Biochemist: How does an antibody grip a surface where charged lysines lie among greasy leucines and exposed strand backbone? That is the problem posed by this TonB C-terminal domain-containing protein from Polaribacter.

The target sequence is: MKKLSIVLVISLMTVFSSFANNNDDKVKEEVNNKLRNKIENLLGDYQNILDNSEEKTSVKFLINRKGEIIVLSVNTNKQNIANYIKTKLNYKRTAIKNVKFLKAYTLPIKFVKE

The starting Fv is: VH: QVQLQQSGAELVKPGASVKLSCKASGYNFTDHNIYWVKQRPGQGLEWIGEINPVFGLTNFNEKFKSKATLTVDKSSSTAYMQLSSLTSEDSAVYYCTRPEGDNYWGQGTLVTVSA VL: DIQMTQSPASLSVSVGETVTITCRASENIGKTLAWYQQKQGKSPQLLVYATSELDDGVPSRFSGSGSGTQYSLKINSLQSEDFGSYYCQHNYENVLTFGGGTKLEIK

Backbone model:
Amino acid sequence: MKKLSIVLVISLMTVFSSFANNNDDKVKEEVNNKLRNKIENLLGDYQNILDNSEEKTSVKFLINRKGEIIVLSVNTNKQNIANYIKTKLNYKRTAIKNVKFLKAYTLPIKFVKE
Amino acid sequence: QVQLQQSGAELVKPGASVKLSCKASGYNFTDHNIYWVKQRPGQGLEWIGEINPVFGLTNFNEKFKSKATLTVDKSSSTAYMQLSSLTSEDSAVYYCTRPEGDNYWGQGTLVTVSA
Amino acid sequence: DIQMTQSPASLSVSVGETVTITCRASENIGKTLAWYQQKQGKSPQLLVYATSELDDGVPSRFSGSGSGTQYSLKINSLQSEDFGSYYCQHNYENVLTFGGGTKLEIK
Repeated sequence: MKKLSIVLVISLMTVFSSFANNNDDKVKEEVNNKLRNKIENLLGDYQNILDNSEEKTSVKFLINRKGEIIVLSVNTNKQNIANYIKTKLNYKRTAIKNVKFLKAYTLPIKFVKE
Repeated sequence: QVQLQQSGAELVKPGASVKLSCKASGYNFTDHNIYWVKQRPGQGLEWIGEINPVFGLTNFNEKFKSKATLTVDKSSSTAYMQLSSLTSEDSAVYYCTRPEGDNYWGQGTLVTVSA
Repeated sequence: DIQMTQSPASLSVSVGETVTITCRASENIGKTLAWYQQKQGKSPQLLVYATSELDDGVPSRFSGSGSGTQYSLKINSLQSEDFGSYYCQHNYENVLTFGGGTKLEIK
């Protein structure tokens, strides 16, 4: 049984809008949850890349206008972890409605050895 | 509304340390990294580093790795930057900012290093 | 590290003129360039992200362009509220760098 312990997707876009906050807040929360779940599923079975009982990192990415994930950076000095994340996420199509294109997100990731 | 409220101005002596705060409100604090930026009087902007509030993971401009220490307190939604071994070159306005998603900046904290 | 060369360092212009500010990166930064405006005594504010995308509420007289290592911010029909300092910024490969800035002053 394999499980990512924590995956967070950070996305906020409408705070500068003077009057469009009520329904926009709900839509953003839904987009964030769907994007987090999609990325968690894409990362898949990571057990073979772990040396330690856990690895904490974060990924910065954007969604291009084709709806694909583009990884901008991975905060780790372990190249195998960075390569795993890039391989699993880059160019994967999200198909998530209302996603804000070309804005950067940061997703903290904790891999746990079972 | 999202706000980044920074601590007040500091007047400190050379060789001392100072700890600056940046209190976030209006969003879930753990959703976004906090970045720190230095601006000397009449000068441009200089990135110091960033911190991920979930795990406390940091990423630094190499120039500032030994100068700055970044921490967070999740329970108070506050990010901190400690500057050590202060010299006159550290006299500046320091900003916290949340550039990911929608972009927000704190109002800045003036640090003056004077004998 | 990626160096950002921003030009001009200062520019004296009149209301109604069109200005172009340029930013050159020492390496390809993949269109991850942003532009910030800073009015005197204020915090910086985002104008443009991802090279050409205007942030919400930014007037259409601002436009960004570029690719690879060469990027520009254009301000058409300059208004009195546009005076201040402008900075390019990239965030690529765990490095965040600002350009040296451009001070835009009334002629």

Structural biologist: It needs charge pairing, nonpolar contact and hydrogen bonds together. All structures and binding effects here are predictions, not experimental findings. Numbering is sequential along each chain; binder residues are marked VH or VL, and the rest are the target's.

Biochemist: Take VH p.Asn52Glu. True or false: it is predicted to bind about as well as the starting design?

Structural biologist: False; it is predicted to bind far better, and is carried forward. In CDR-H2, the asparagine only grazes Thr106 and Pro108; glutamate does likewise and also brushes Ser58, while VH Phe55 gains contact with Val7. These contacts hardly explain the gain, though negative charge may suit a lysine-rich surface.

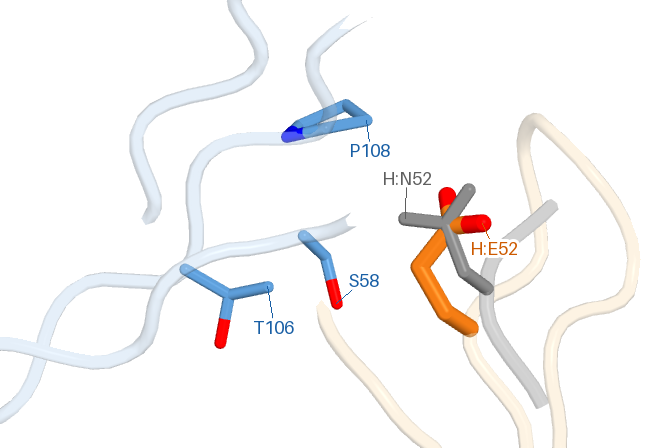
VH p.Asn52Glu near Ser58, Thr106 and Pro108, with the old side chain gray, the new one orange and target residues blue. Only one of the repeated predictions is pictured each time, with dashes for its possible hydrogen bonds; the text counts only contacts that most of the models share.

Biochemist: With VH p.Glu52Ser, VH p.Asn59Asp and VL p.Ala50Ser, is the binder expected to become less sticky?

Structural biologist: Yes, far less in the prediction. Previously VH Asn59 skims Asn75 and VL Ala50 rests against Leu102. The variant has no reliable placement, so I can only infer that losing the glutamate, or putting a hydroxyl beside leucine, may hurt.

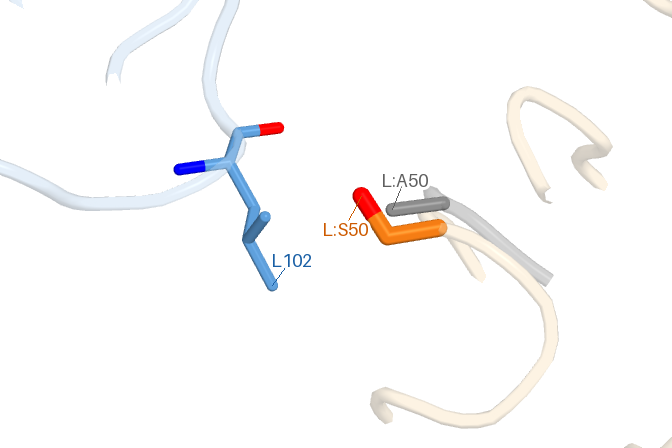
VL p.Ala50Ser beside Leu102, with the variant laid onto the earlier pose.

Biochemist: Relative to the best design so far, would VL p.Tyr49Arg be expected to raise or lower binding?

Structural biologist: Lower it, most likely. This framework tyrosine lies against Leu102 and Lys103, which arginine scarcely reaches, and the salt bridge from VL Asp55 to Lys103 disappears. The ring probably supplies a fitted surface that a flexible, positive side chain cannot.

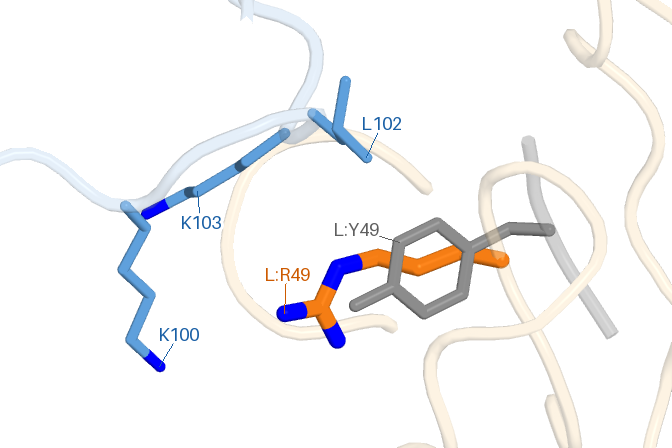
VL p.Tyr49Arg with Lys100, Leu102 and Lys103.

Biochemist: VH p.Gly101Pro is predicted to bind about as well as the best design so far: true or false?

Structural biologist: True, as modelled, so glycine stays. In CDR-H3 it makes only faint contact with Lys103 and Ala104. Proline nestles against Lys103 and Tyr105 and adds a backbone hydrogen bond to Lys103, but bonds from VH Glu100 to Thr106 and VL Glu93 to Leu72 vanish. Gains and losses may cancel.

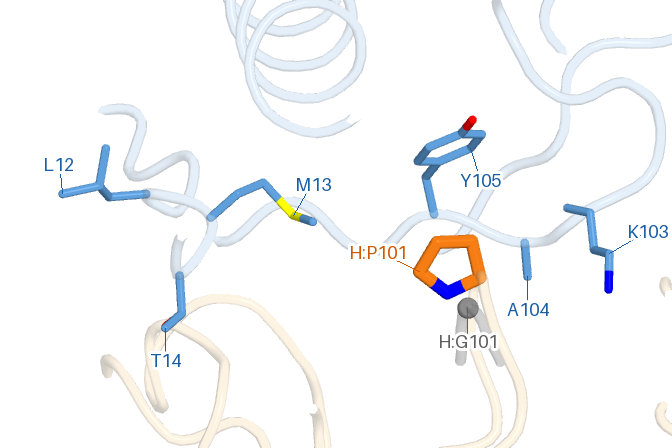
VH p.Gly101Pro with Lys103, Ala104 and Tyr105.

Biochemist: Do VH p.Glu52Lys, VH p.Phe55Arg and VL p.Ala50Thr make it less sticky in the prediction?

Structural biologist: Yes, predicted binding falls sharply, and the pose changes. VH Phe55 had lain against Lys56, Pro108, Ile109 and Lys110. Now VH Arg55 pairs with Glu114, VH Lys52 pairs with Glu40, and VL Thr50 leaves Leu102 for Val27 and Asn98. The added positive charges may fit the original site poorly.

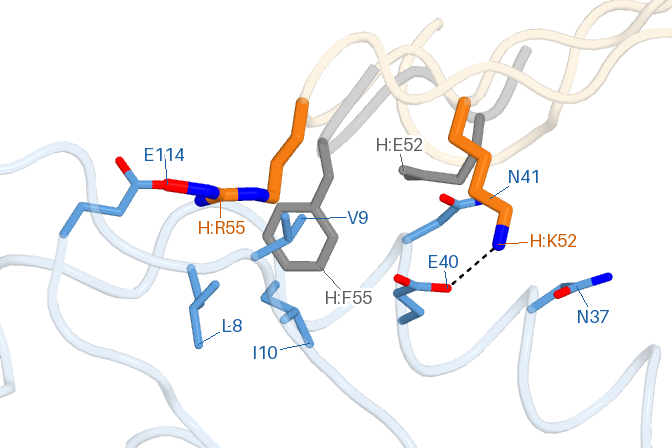
VH p.Phe55Arg and VH p.Glu52Lys with Glu40 and Glu114, the old binder laid onto the new pose.

Biochemist: Would VH p.Glu50Phe, VH p.Phe55Glu, VL p.Tyr49Met and VL p.Asn94Tyr together raise or lower predicted binding?

Structural biologist: Lower it greatly, by prediction, with no trustworthy pose. The swaps remove VH Glu50's salt bridge to Lys60, two aromatic contact surfaces, and the VL Asn94 amide that hydrogen-bonds to Ser73 and the Val74 backbone. Any of these could matter.

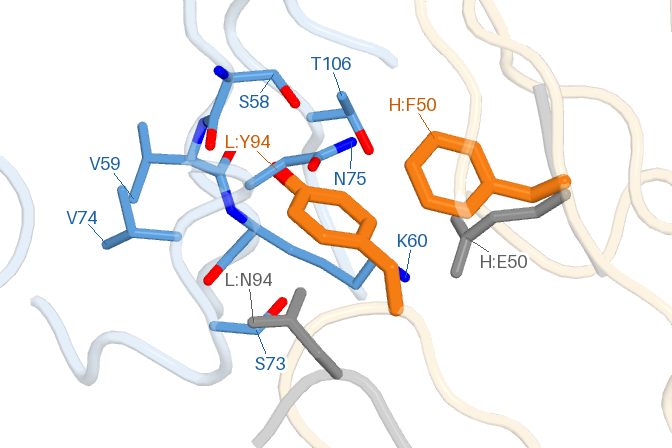
VL p.Asn94Tyr and VH p.Glu50Phe near Lys60, Ser73 and Val74, with the variant laid onto the earlier pose.

Biochemist: True or false: VH p.Tyr35Phe, VH p.Leu57Asn and VL p.Tyr49Pro leave modelled binding about equal?

Structural biologist: False; computed binding is far worse, and the placement is uncertain. VH Tyr35 loses the hydroxyl that bonds to Lys60, the VH Leu57 that leans on Thr57 turns polar, and proline removes the VL ring and may distort the framework. The blame cannot be divided.

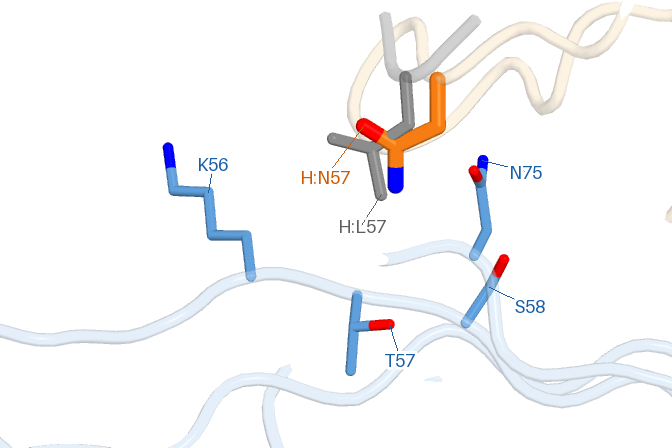
VH p.Leu57Asn with Lys56, Thr57, Ser58 and Asn75.

Biochemist: Is it expected to be less sticky with VH p.Gly101Leu, VL p.Lys31Ile and VL p.Tyr92Ile?

Structural biologist: No, it is predicted to be stickier, and all three swaps are kept. Unlike glycine, VH Leu101 presses against Tyr105, and its backbone bonds to Lys103 and Ala104. VH Asp102 gains a salt bridge to Lys103. VL Ile31 brushes Leu102 where lysine had no steady partner, while VL Ile92 gives up tyrosine's faint touch on Leu72. Leucine may add nonpolar contact while keeping the backbone NH that proline lacks, but this trial doesn't isolate it.

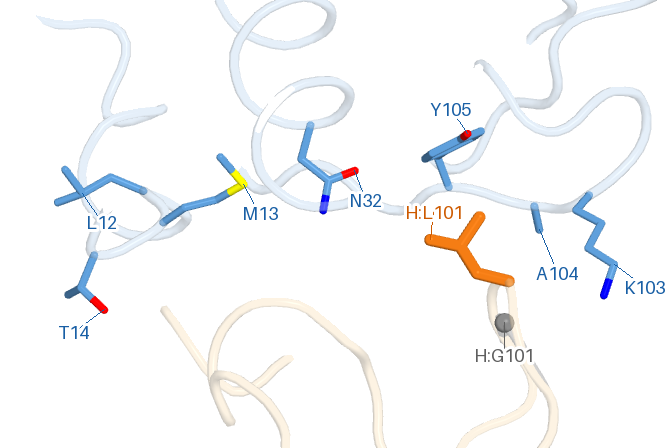
VH p.Gly101Leu with Lys103, Ala104 and Tyr105.

Biochemist: Would VH p.Asn28Thr be expected to raise or lower binding?

Structural biologist: Neither, most likely, so it isn't kept. This CDR-H1 position trades a glancing contact with Thr14 for similar ones with Val15 and Phe16, suggesting it carries little of the interface.

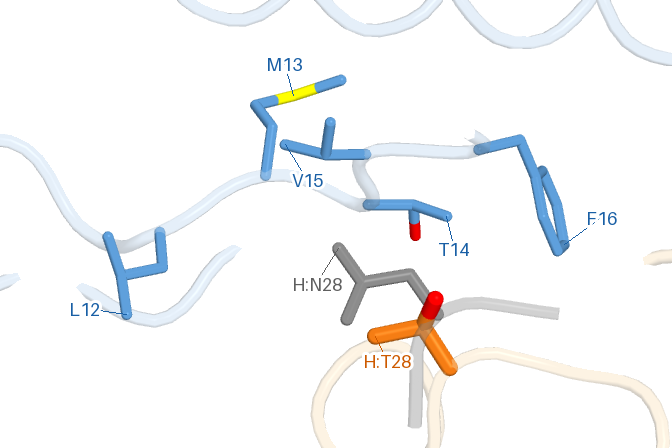
VH p.Asn28Thr near Thr14, Val15 and Phe16.

Biochemist: VH p.Leu101Pro, VL p.Tyr49Met and VL p.Glu93Leu match the best design so far: true or false?

Structural biologist: False; the prediction is far worse. Proline still meets Tyr105 but loses the backbone bond to Ala104, and VH Glu100 again lets go of Thr106. Methionine keeps Lys103 but not Leu102, and VL Leu93 exchanges a salt bridge with Lys86 for a slight touch on Leu72. Several losses may add up.

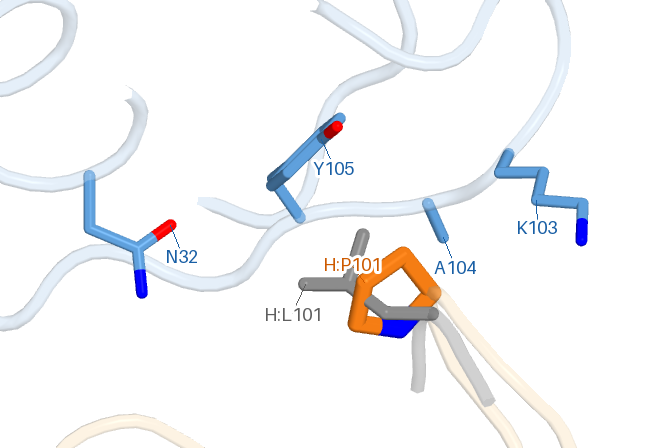
VH p.Leu101Pro with Lys103, Ala104 and Tyr105.

Biochemist: Are VH p.Asp31Ser, VH p.Asn103Asp, VL p.Gly30Lys and VL p.Glu93Asn predicted to make it less sticky?

Structural biologist: No, stickier in the model, and this becomes the best design so far. In CDR-L3, VL Asn93 drops the Lys86 salt bridge, but its backbone bonds to Leu72 and Ser73. VL Ile92 settles against Leu72, VL Ile31 against Leu62 and VH Leu101 against Lys100, although VH Asp102's bridge to Lys103 and a VL Asn94 bond to Ser73 go. VH position 31 remains peripheral, and the other two swapped positions have no steady partners. A closer fit along the strand may help, but no single swap earns the credit.

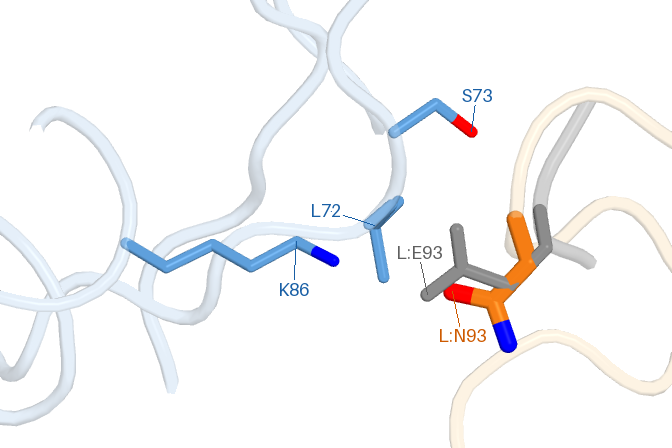
VL p.Glu93Asn with Leu72, Ser73 and Lys86.

Biochemist: Would VH p.Asn33Asp, VH p.Glu100Asp and VL p.Tyr49Trp raise or lower computed binding?

Structural biologist: Lower it a great deal, the prediction says. VH Asp33 gains a salt bridge to Lys60 where asparagine only skimmed Thr106, VH Asp100 still bonds to Thr106, and tryptophan still covers Leu102 and Lys103. Yet VH Phe55 loses Lys110, VH Leu101 loses its Ala104 bond, and VL Asp55 loses Lys103. Apparently, similar side chains can unsettle contacts elsewhere.

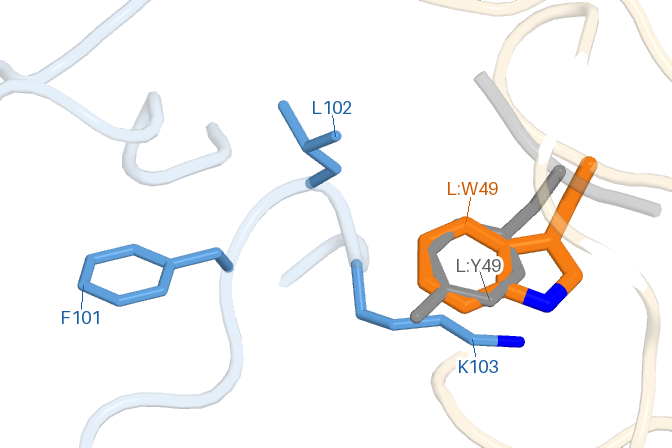
VL p.Tyr49Trp with Phe101, Leu102 and Lys103.

Biochemist: True or false: modelled binding is about equal with VH p.Asn28Val, VH p.Leu57Gln and VL p.Tyr49Leu?

Structural biologist: False; it is predicted to be far weaker. Valine loses the contact that VH Asn28 now makes with Met13, and VH Thr58's backbone bond to Asn75 goes. However, glutamine keeps Thr57 and adds a bond to the Lys56 backbone, and leucine keeps both of tyrosine's partners. The contacts don't explain so large a drop.

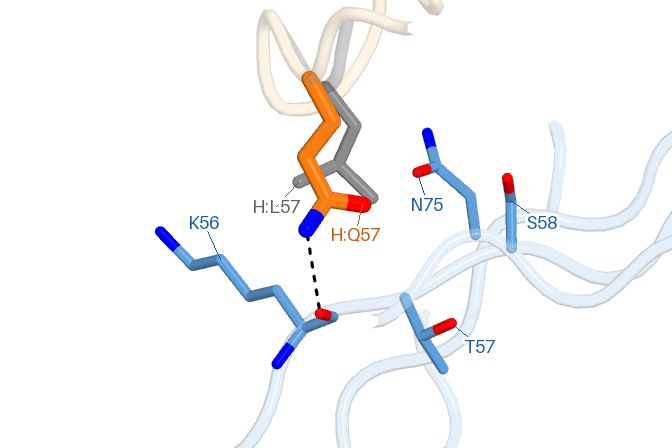
VH p.Leu57Gln with Lys56, Thr57, Ser58 and Asn75.

Biochemist: Is it expected to become less sticky with VH p.Asn28Leu, VL p.Tyr49Gln and VL p.Asn93Ser?

Structural biologist: Yes, much less, as computed. Leucine leaves Met13, and glutamine replaces the ring's contact with Leu102 by a hydrogen bond to that residue's backbone. Serine loses the bonds to Leu72 and Ser73, while VL Thr32 and VL Ile92 come off Leu72. Loosening around that strand plausibly contributes.

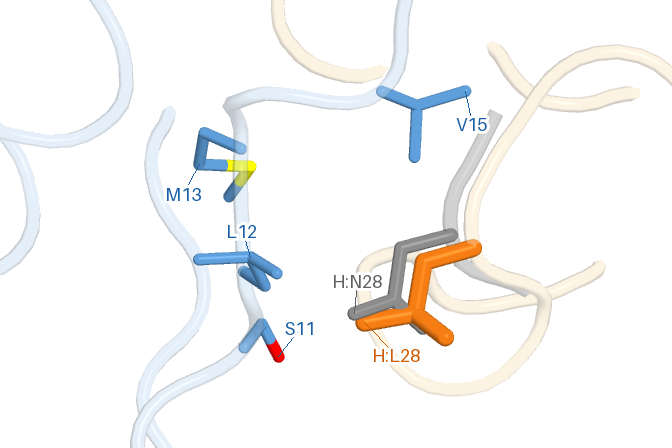
VH p.Asn28Leu near Met13 and Val15.

Biochemist: Would VH p.Asn28Met raise or lower predicted binding?

Structural biologist: Neither is expected, so asparagine stays. Methionine extends the Met13 contact to Leu12 and Thr14, but extra contact with this loop seems to be worth little.

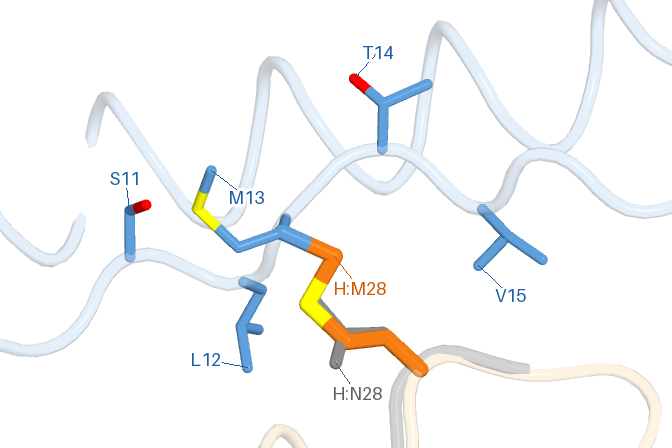
VH p.Asn28Met with Leu12, Met13 and Thr14.

Biochemist: VH p.Glu52Arg, VH p.Phe55Ala, VL p.Asn91Thr and VL p.Asn94Arg leave computed binding about equal: true or false?

Structural biologist: False; predicted binding is far worse, with no dependable pose. Alanine removes the ring against Pro108 and Ile109, VL Asn94's amide goes, and VL Asn91's light touch on Lys60 is put at risk. Two new arginines may also be repelled by the lysines.

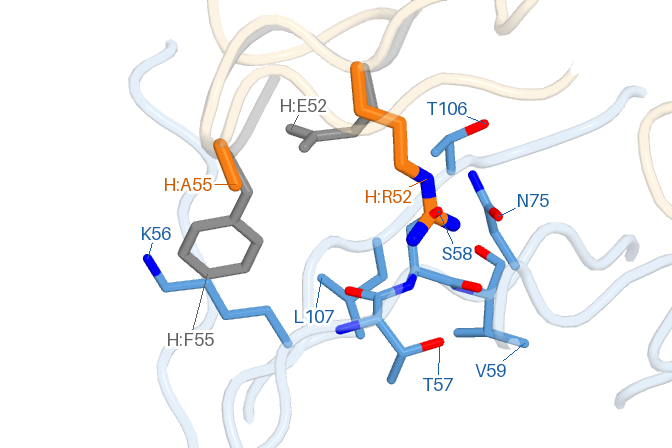
VH p.Phe55Ala and VH p.Glu52Arg near Lys56, Ser58 and Thr106, with the variant laid onto the earlier pose.

Biochemist: Which design is best overall?

Structural biologist: The one combining VH p.Asp31Ser, p.Asn52Glu, p.Gly101Leu and p.Asn103Asp with VL p.Gly30Lys, p.Lys31Ile, p.Tyr92Ile and p.Glu93Asn. It is predicted to bind far better than the start, with a confidently modelled interface.

Its sequence is: VH: QVQLQQSGAELVKPGASVKLSCKASGYNFTSHNIYWVKQRPGQGLEWIGEIEPVFGLTNFNEKFKSKATLTVDKSSSTAYMQLSSLTSEDSAVYYCTRPELDDYWGQGTLVTVSA VL: DIQMTQSPASLSVSVGETVTITCRASENIKITLAWYQQKQGKSPQLLVYATSELDDGVPSRFSGSGSGTQYSLKINSLQSEDFGSYYCQHNINNVLTFGGGTKLEIK

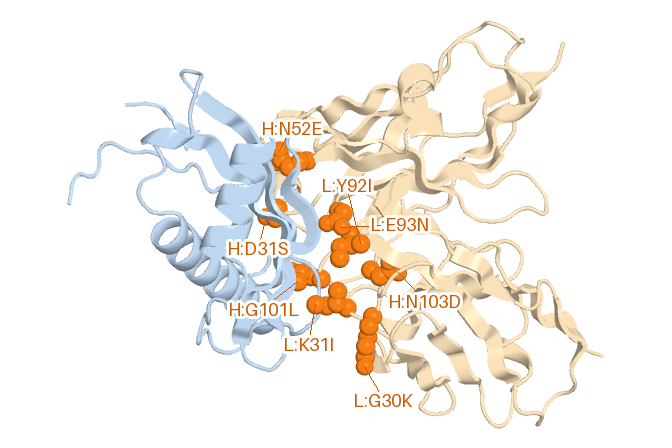
The final complex, with the target pale blue, the binder pale orange and side chains that differ from the start as orange spheres.

Biochemist: So what does this target want from a binder?

Structural biologist: The predictions favor acidic partners for its basic residues: VH Glu50, supported by VH Tyr35, at Lys60; VH Asp102 at Lys28 and Lys100; VL Glu53 at Arg65; and VL Asp55 at Lys103. Glutamate at VH 52 is the only gain isolated to one swap.

They also favor rings at VH Phe55, against Pro108 and Ile109, and VL Tyr49, against Leu102 and Lys103. Aliphatic side chains serve at VH Leu57, VH Leu101, VL Ile31 and VL Ile92. Hydrogen bonds run from VH Glu100 to Thr106, from the VH Leu101 backbone to Lys103 and Ala104, and from VL Asn93 and VL Asn94 to the strand spanning Leu72 to Val74.

They disfavor positive charge at VH 52, removing the ring at VH 55, and replacing VL Tyr49, though most of that evidence comes from combined swaps. Enlarging VH 28 brings no predicted benefit.